A binder at this site has a mixed chemical problem to solve. The surface offers an exposed aromatic ring, a proline, small polar side chains and charges of both signs, spread over helices, strands and loops. Covering the greasy parts means bringing protein close to polar groups, and each one that loses its water needs a new partner.

The target is the cell division protein ZapA, from the Nitrospinae/Tectomicrobia group: MEPNKVISVEIFGQQLHLKSAADPSYTAQLAEYVDGQIRKVSRQSNDPLKVVLLASMNIANELHEERKKQEETDEILSRRAESLLQRIERSF

We start from this nanobody, numbered sequentially along its chain: QVQLQESGGGLVQAGGSLRLSCAVSGITSRILAMYWYRQAPGKQRELVAIIYSSGRIDYADSAKGRFTISRDNTKNTVYLQMDNLKPEDTAVYYCNALTVASSYWGQGTQVTVSS

Predicted structure:
């Protein structure tokens, strides 16, 4: 088993050194995504802390929306599984 | 001491061009981005352009196609080339340098475009 590697990325001009077992290509994609979110906010603010906090809020909102979609899908699948079980029980 | 010094403003006829410069001195932290803003009389300050440390650039819609932001890496100087100027471009133009610690403002340079 390979130990965690140090992966270097750059976000908003800052060099970061991350310990991760993740693929470096995936980690670079995350860094580019975060940098892009910061640049969107940088169009409206030039306060360094506010820019990062607002970008973090945008990312958190996307996560929350994706969690809502997953919960809806899980509910649909659970109802289908329950309906199938009821049909099986009736056959016995 | 951090200083940002804008220059290159002035009076120009509509359709003309100006090149603004912003010379930065005294900053000890890495510059993350350089901004140009403008403020017309009676209006709020608005973004014109951003150049990031990566070299990526963003423009406000009002600037696209007419203005070009650039940087001289050897002189800590940022430029705004303004072409095809219109009376509505009349404003005080400010540069701003963003670091992790703070942002720093210049005092501004007046651009006046006559019809």
């Amino acid at each position: 088993m390979e130990p965690n590697k140090v992966i270097s990325v750059e976000i908003f001009g800052q060099q970061l050194h991350l310990k991760s077992a993740a693929d470096p290509s995936y980690t670079a994609q995350l860094a580019e995504y975060v940098d892009g979110q910061i640049r969107k906010v940088s169009r409206q603010s030039n306060d360094p802390l506010k820019v990062v906090l607002l970008a973090s809020m945008n990312i958190a909102n996307e996560l929350h929306e994706e969690r809502k979609k997953q919960e809806e899908t899980d509910e649909i699948l659970s109802r289908r599984a329950e309906s199938l079980l009821q049909r099986i029980e009736r056959s016995f | 001491q951090v200083q940002l010094q804008e220059s290159g403003g002035g009076l120009v006829q509509a359709g003309g061009s100006l090149r603004l410069s912003c010379a930065v001195s005294g900053i000890t932290s890495r510059i993350l981005a350089m901004y140009w803003y403008r403020q017309a009389p009676g209006k709020q300050r608005e973004l014109v352009a951003i150049i990031y440390s990566s070299g990526r650039i963003d423009y406000a819609d009002s600037a696209k196609g007419r203005f070009t932001i650039s940087r001289d890496n050897t002189k800590n100087t940022v430029y705004l080339q303004m072409d095809n100027l219109k009376p509505e471009d009349t404003a005080v133009y400010y540069c701003n340098a963003l670091t992790v610690a703070s942002s720093y403002w210049g005092q501004g340079t007046q651009v006046t475009v006559s019809s």

Nothing here has been measured; every structure and every effect on binding is a prediction.

In the starting model, the binder's CDR1 reaches the target's E10, F12, G13 and Q14. Its CDR2 lies against the helix carrying target R39, S42 and R43, while binder Y35 and CDR3 meet the target stretch from S45 to P48. Each mutant is made from the best design so far, which we call the working design.

We begin with Y59D, which computes as flat for binding against the working design. Binder position 59, in CDR2, hydrogen bonds to target R43 through its backbone, and aspartate keeps that bond. A main-chain contact can be indifferent to the side chain, which probably explains the tie. We keep the tyrosine.

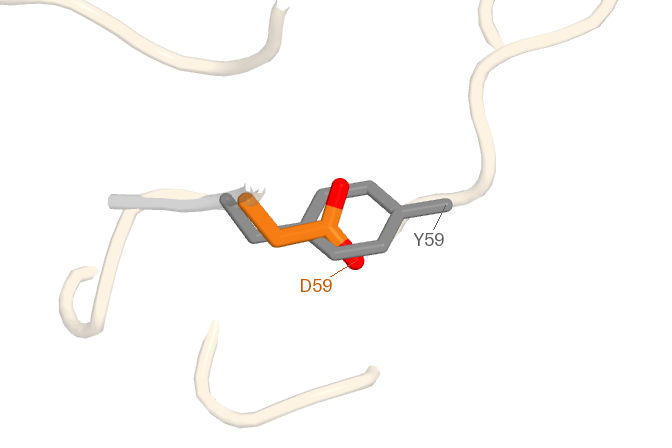
Y59D, with no target residue near enough to draw; throughout the close-ups, old side chains are gray, new ones orange and target residues blue. Each close-up shows one of several predicted models, with close polar atoms joined by dashes; a bond that most other predictions lack is treated as absent in the text.

Y35F+R56K+T99V+S103G is predicted to underperform the working design. The model cannot place it reliably, so we have only the old contacts to go on. Binder Y35 loses the hydroxyl that can bond to the backbone of target S45, and S103 loses its side chain beside target N46. The R56K edit keeps a positive charge for target E32, and T99 only grazes target P48. Lost polar contacts are a plausible cause, but we cannot single out an edit.

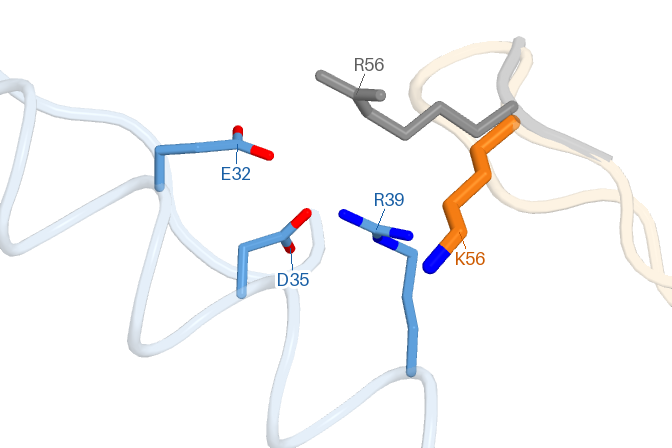
R56K, laid onto the working design's pose, with target E32, D35 and R39.

At a first look, R30W+Y35R+Y59D+L98R seems to hurt predicted binding, and its placement is again uncertain. Tryptophan cannot reproduce the salt bridge from binder R30 to target E10. One new arginine replaces the ring of Y35, and another puts a charge where L98 rested on the target's hydrophobic F12 and P48. Any of these could be costly, whereas Y59D was harmless alone.

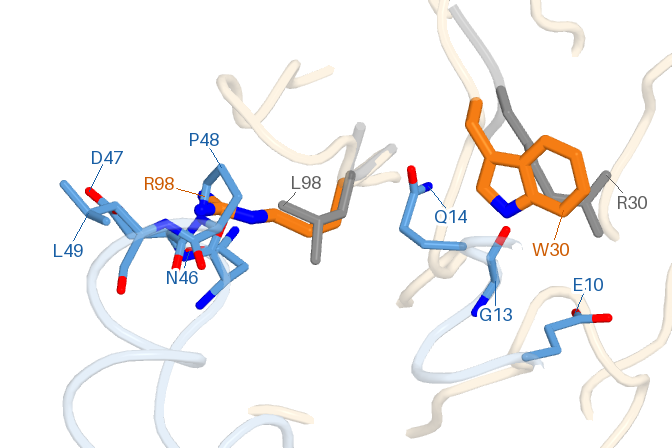
L98R and R30W, laid onto the working design's pose, with target E10, G13, N46 and P48 among the residues drawn.

After Y59K+V100P+S102N+S103R, the binder is predicted to bind more loosely, and no dependable pose emerges. Three of the edits fall in CDR3, where V100 and S102 only brush the target but S103 bonds to the backbone of target N46. Arginine may be too large for that spot, and proline may bend the loop. The mutant does not separate these possibilities.

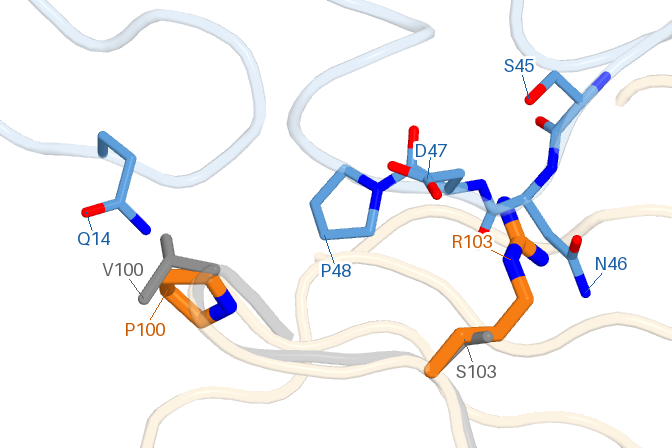
S103R and V100P, laid onto the working design's pose, with target Q14, N46 and P48 among the residues drawn.

The predicted affinity of Y35L+D58S comes out behind, also without a trustworthy pose. Leucine gives up both the ring and the hydroxyl of binder Y35, while serine removes a negative charge from CDR2 at the edge of target R39 and R43. Either loss could matter.

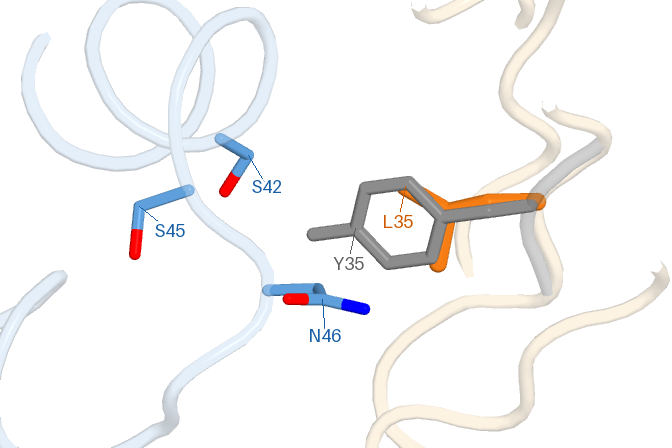
Y35L, laid onto the working design's pose, with target S42, S45 and N46.

With Y35L alone, predicted binding is impaired as well. The pose is unresolved, but this time one edit is responsible. Tyrosine can lay a flat face against target N46 while offering a hydrogen bond to the backbone of S45. Leucine is shorter, branched and nonpolar, and presumably suits this polar loop poorly. None of these losing mutants is carried forward.

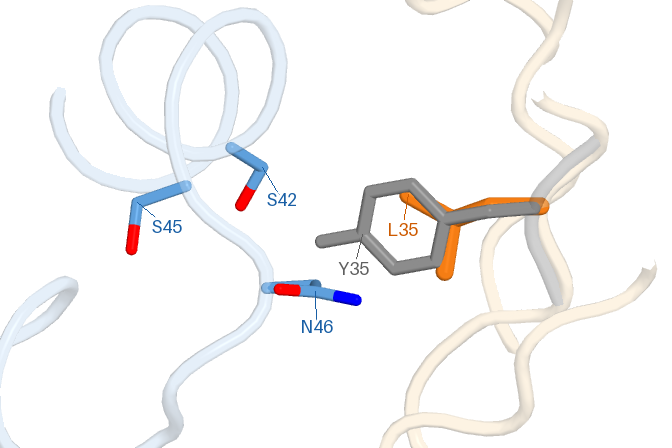
The single edit Y35L, laid onto the working design's pose, with target S42, S45 and N46.

L98M computes as positive for binding. In CDR3, leucine touched target F12 and P48; methionine keeps both and also reaches N46. Elsewhere, the binder's framework residue Y37 gains a hydrogen bond to that same N46. The longer, unbranched side chain probably adapts better to the space between ring and loop while staying hydrophobic. L98M joins the working design.

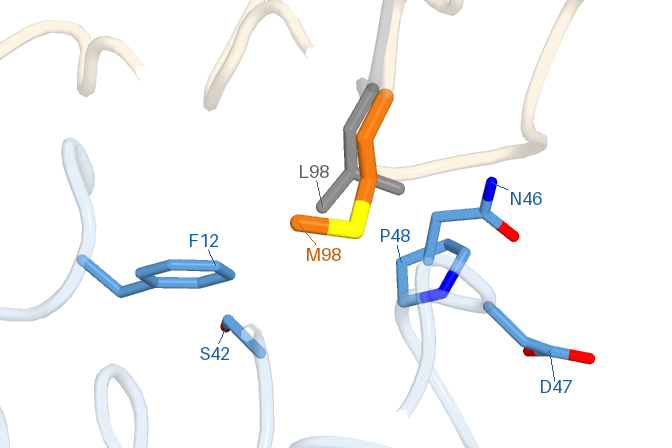
L98M with target F12, S42, N46, D47 and P48.

L32Q+Y35R+Y52I+S102D is predicted to underperform this new working design by a wide margin, and has no reliable placement. Binder L32 lay on target F12 and G13, and Y35 had come to bond with the backbone of both S42 and S45. Binder Y52 covered target F12, R39 and S42, while S102 was peripheral. Losing two aromatic rings and making a hydrophobic contact polar may simply be too much at once.

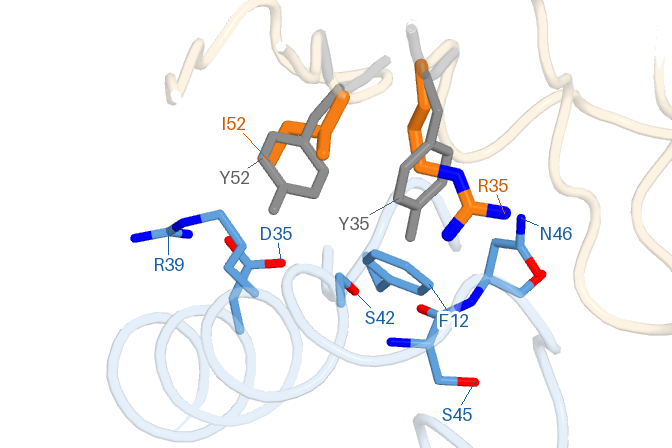
Y35R and Y52I, laid onto the working design's pose, with target F12, R39, S42 and N46 among the residues drawn.

D58H appears to hurt predicted binding badly, leaving the model unsure where the binder sits. Binder D58 makes only glancing contact with target R39 and R43, so contacts alone do not explain a loss this large. Charge might: attraction to two arginines can act across a gap, and histidine replaces the carboxylate with a bulkier, mostly neutral ring. We keep the aspartate.

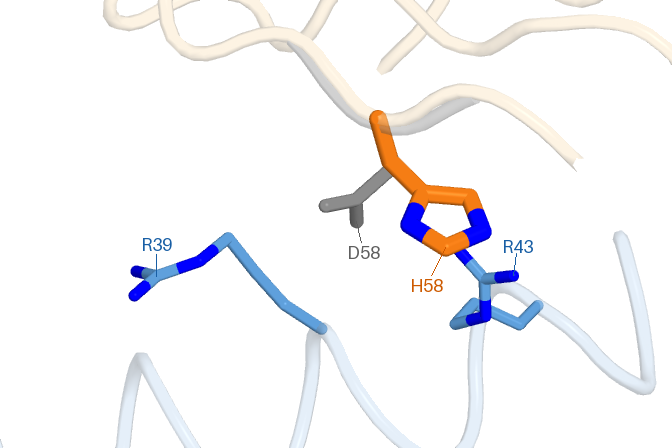
D58H, laid onto the working design's pose, with target R39 and R43.

After Y52H+D58T+N96E+S102M, the binder is expected to bind far more loosely, again with no settled pose. The charge at binder position 58 goes once more, and a smaller, more polar ring replaces Y52. Glutamate also brings a charge to where binder N96 bonded with target N46. The blame cannot be divided among the edits.

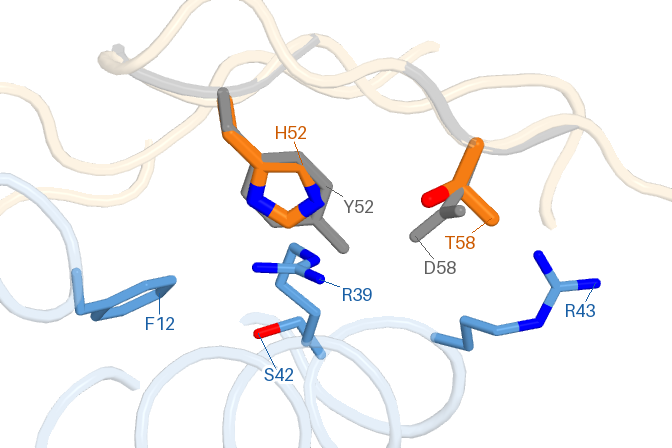
Y52H and D58T, laid onto the working design's pose, with target F12, R39, S42 and R43.

The computed affinity of Y52V comes out far behind, and the complex is too uncertain to read. Binder Y52 spanned target F12, R39 and S42 and bonded to the backbone of R39. Valine has neither that reach nor a hydroxyl, and this edit cannot tell us which matters more. The tyrosine stays.

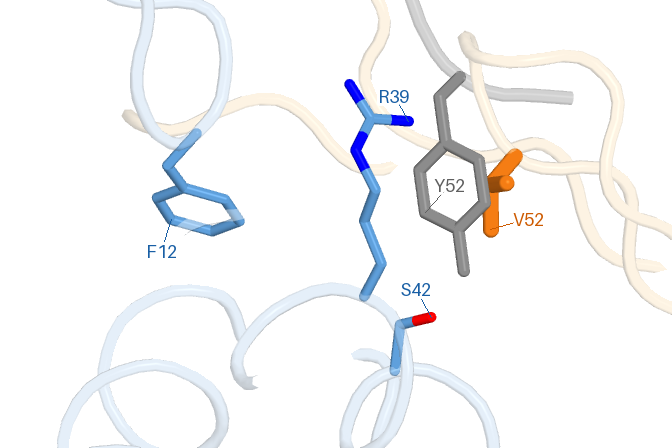
Y52V with target F12, R39 and S42.

With L32A+A101Y, predicted binding is greatly improved. Alanine in CDR1 keeps contact with target F12 but lets go of G13, and the new tyrosine in CDR3 only skims target P48, as alanine did. The gains appear elsewhere: binder S53 bonds to target E10, D58 settles against R43, and V100 meets F12. Perhaps a smaller residue at 32 lets the binder seat more closely, though the two edits are not tested apart here. Both enter the working design.

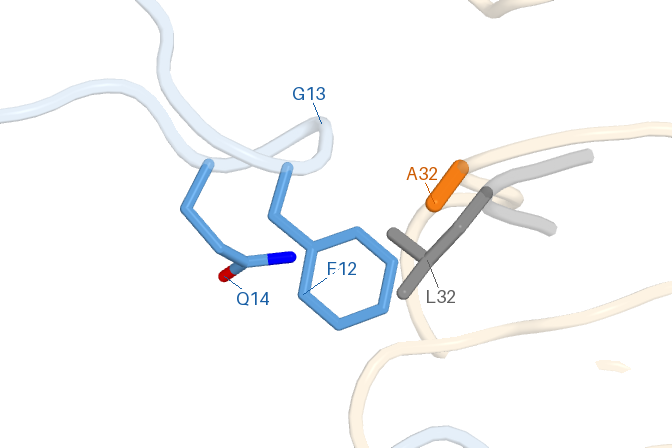
L32A with target F12, G13 and Q14.

S54G computes as flat for binding. Serine and glycine alike sit at the fringe of target E10, so this CDR2 side chain apparently contributes little. We retain the serine.

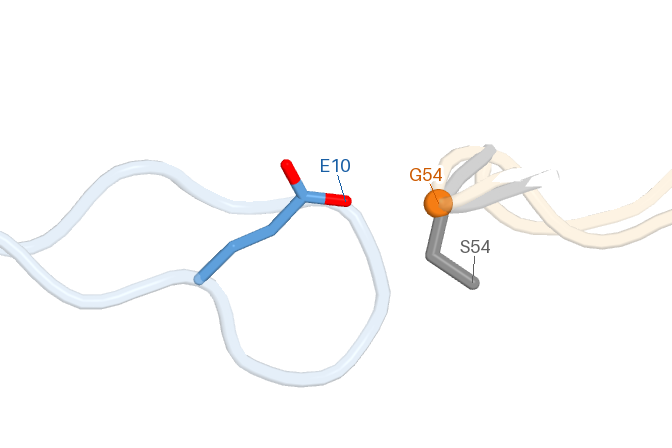
S54G with target E10.

Y52V, now made on the updated working design, is predicted to underperform it, though less severely than before. This time we have a pose to inspect. Valine still touches target R39, but loses the backbone hydrogen bond and the contact with S42. Binder I50 picks up S42 while losing R43, and binder Y37 loses its bond to target N46. Shrinking this one side chain seems to disturb the fit well beyond its neighbors, and we again keep tyrosine.

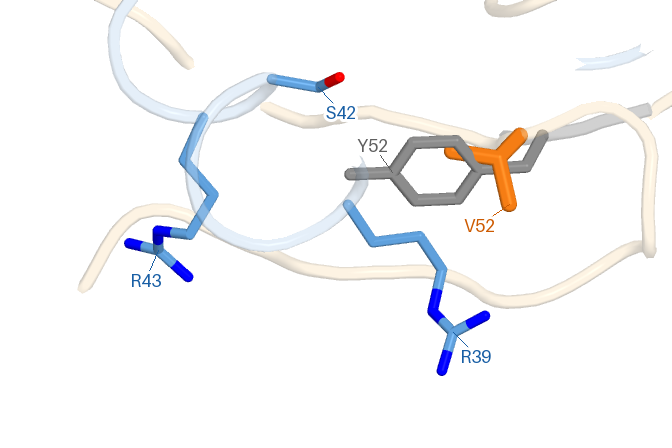
Y52V with target R39, S42 and R43.

R56S seems neutral for predicted binding. Binder R56 formed a salt bridge with target E32, but also lay against the positively charged R39. Serine gives up the bridge and hardly reaches R39. The lost attraction and the relieved repulsion may roughly cancel, so a salt bridge in a model need not be a net gain. The working design is unchanged.

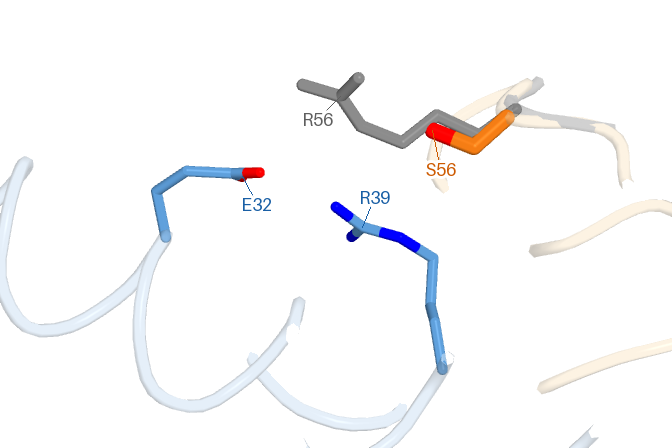
R56S with target E32 and R39.

After A32L+M98L, the binder is predicted to bind much more loosely. This restores both original leucines while leaving Y101 in place. Binder L32 regains target G13, and L98 loses N46. Binder Y52 and S103 pick up contacts with target F12 and N46, respectively, but Y35 slips off S42, and the bonds from Y37 to N46 and from S53 to E10 disappear. Y101 evidently cannot sustain the gains by itself, so A32 and M98 stay.

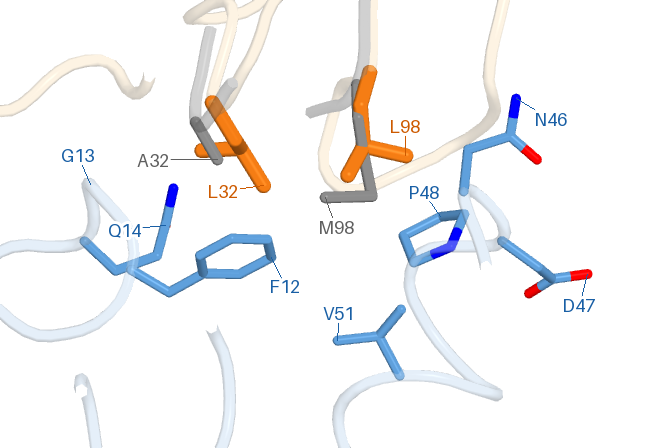
M98L and A32L with target F12, G13, N46 and P48 among the residues drawn.

The predicted affinity of Y52W+T99V comes out far behind, with no credible pose. Binder Y52 fitted against target R39 and S42, and the larger double ring of tryptophan may crowd that helix. T99 has only marginal contact with target P48, but T99V has now appeared in two losing mutants and cannot be cleared. Neither edit is kept.

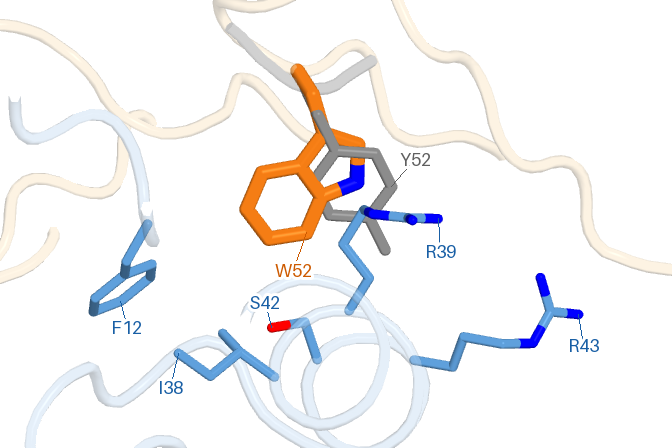
Y52W with target F12, I38, R39, S42 and R43.

With Y52F+R56K+N96L+V100R, predicted binding is improved. Binder F52 still rests on target R39 and S42 without the hydrogen bond, which suggests that the ring matters more than the hydroxyl. K56 keeps both the bridge to target E32 and the like-charge approach to R39. L96 stays against target N46 but no longer bonds to it, while R100 gives up target F12 and gains a hydrogen bond to Q14. Binder I50 adds contact with target S42, and Y37 loses some packing on N46. No single edit can claim the gain, and all four are carried forward.

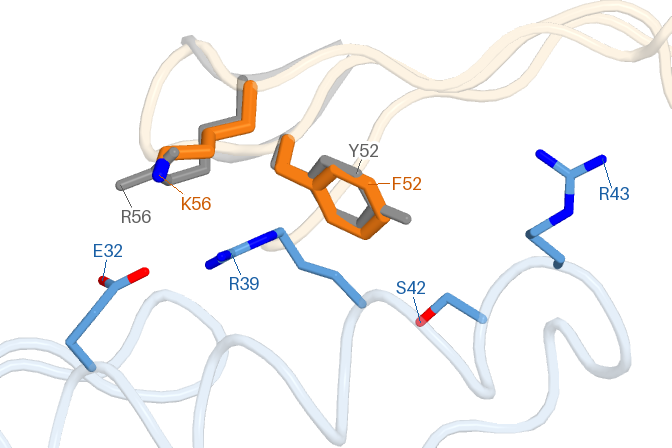
Y52F and R56K with target E32, R39, S42 and R43.

That mutant is the best design overall. It carries L32A+Y52F+R56K+N96L+L98M+V100R+A101Y, has a confidently modelled interface, and is predicted to bind far better than the start.

Its sequence is: QVQLQESGGGLVQAGGSLRLSCAVSGITSRIAAMYWYRQAPGKQRELVAIIFSSGKIDYADSAKGRFTISRDNTKNTVYLQMDNLKPEDTAVYYCLAMTRYSSYWGQGTQVTVSS

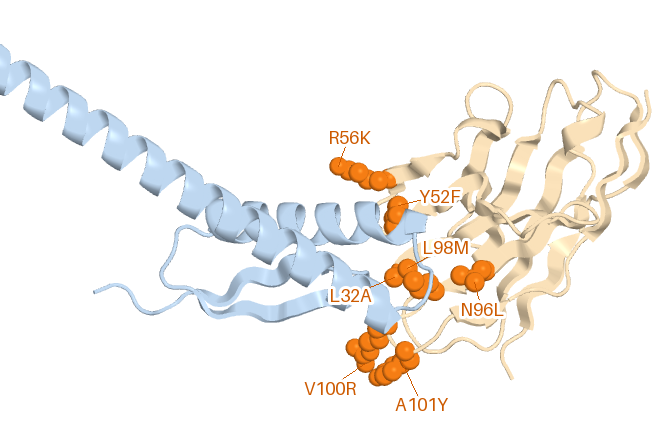
The whole final complex, with the target pale blue, the binder pale orange and side chains that differ from the start as orange spheres.

So what does this target want from a binder? Around its S42, S45 and N46, the predictions favor tyrosine at binder position 35 to bond with the backbone, supported by Y37 and S103 at N46. Across target F12, N46 and P48, they favor a flexible hydrophobic methionine at 98, with a small alanine at 32 beside F12, although that alanine arrived together with Y101.

Along the target's helix, they favor a six-membered aromatic ring at binder position 52 against R39 and S42, and aspartate at 58, which ends up in a salt bridge with R43. At the strands, the best model pairs binder R30 and S53 with target E10, and R100 with Q14, though none of these is tested alone. Binder positions 54, 56 and 59 look more forgiving.

The predictions argue against leucine at 35, valine at 52, histidine at 58 and a return to leucine at both 32 and 98. Tryptophan at 52 and arginine at 35 or 98 are suspect too, but only as members of losing combinations.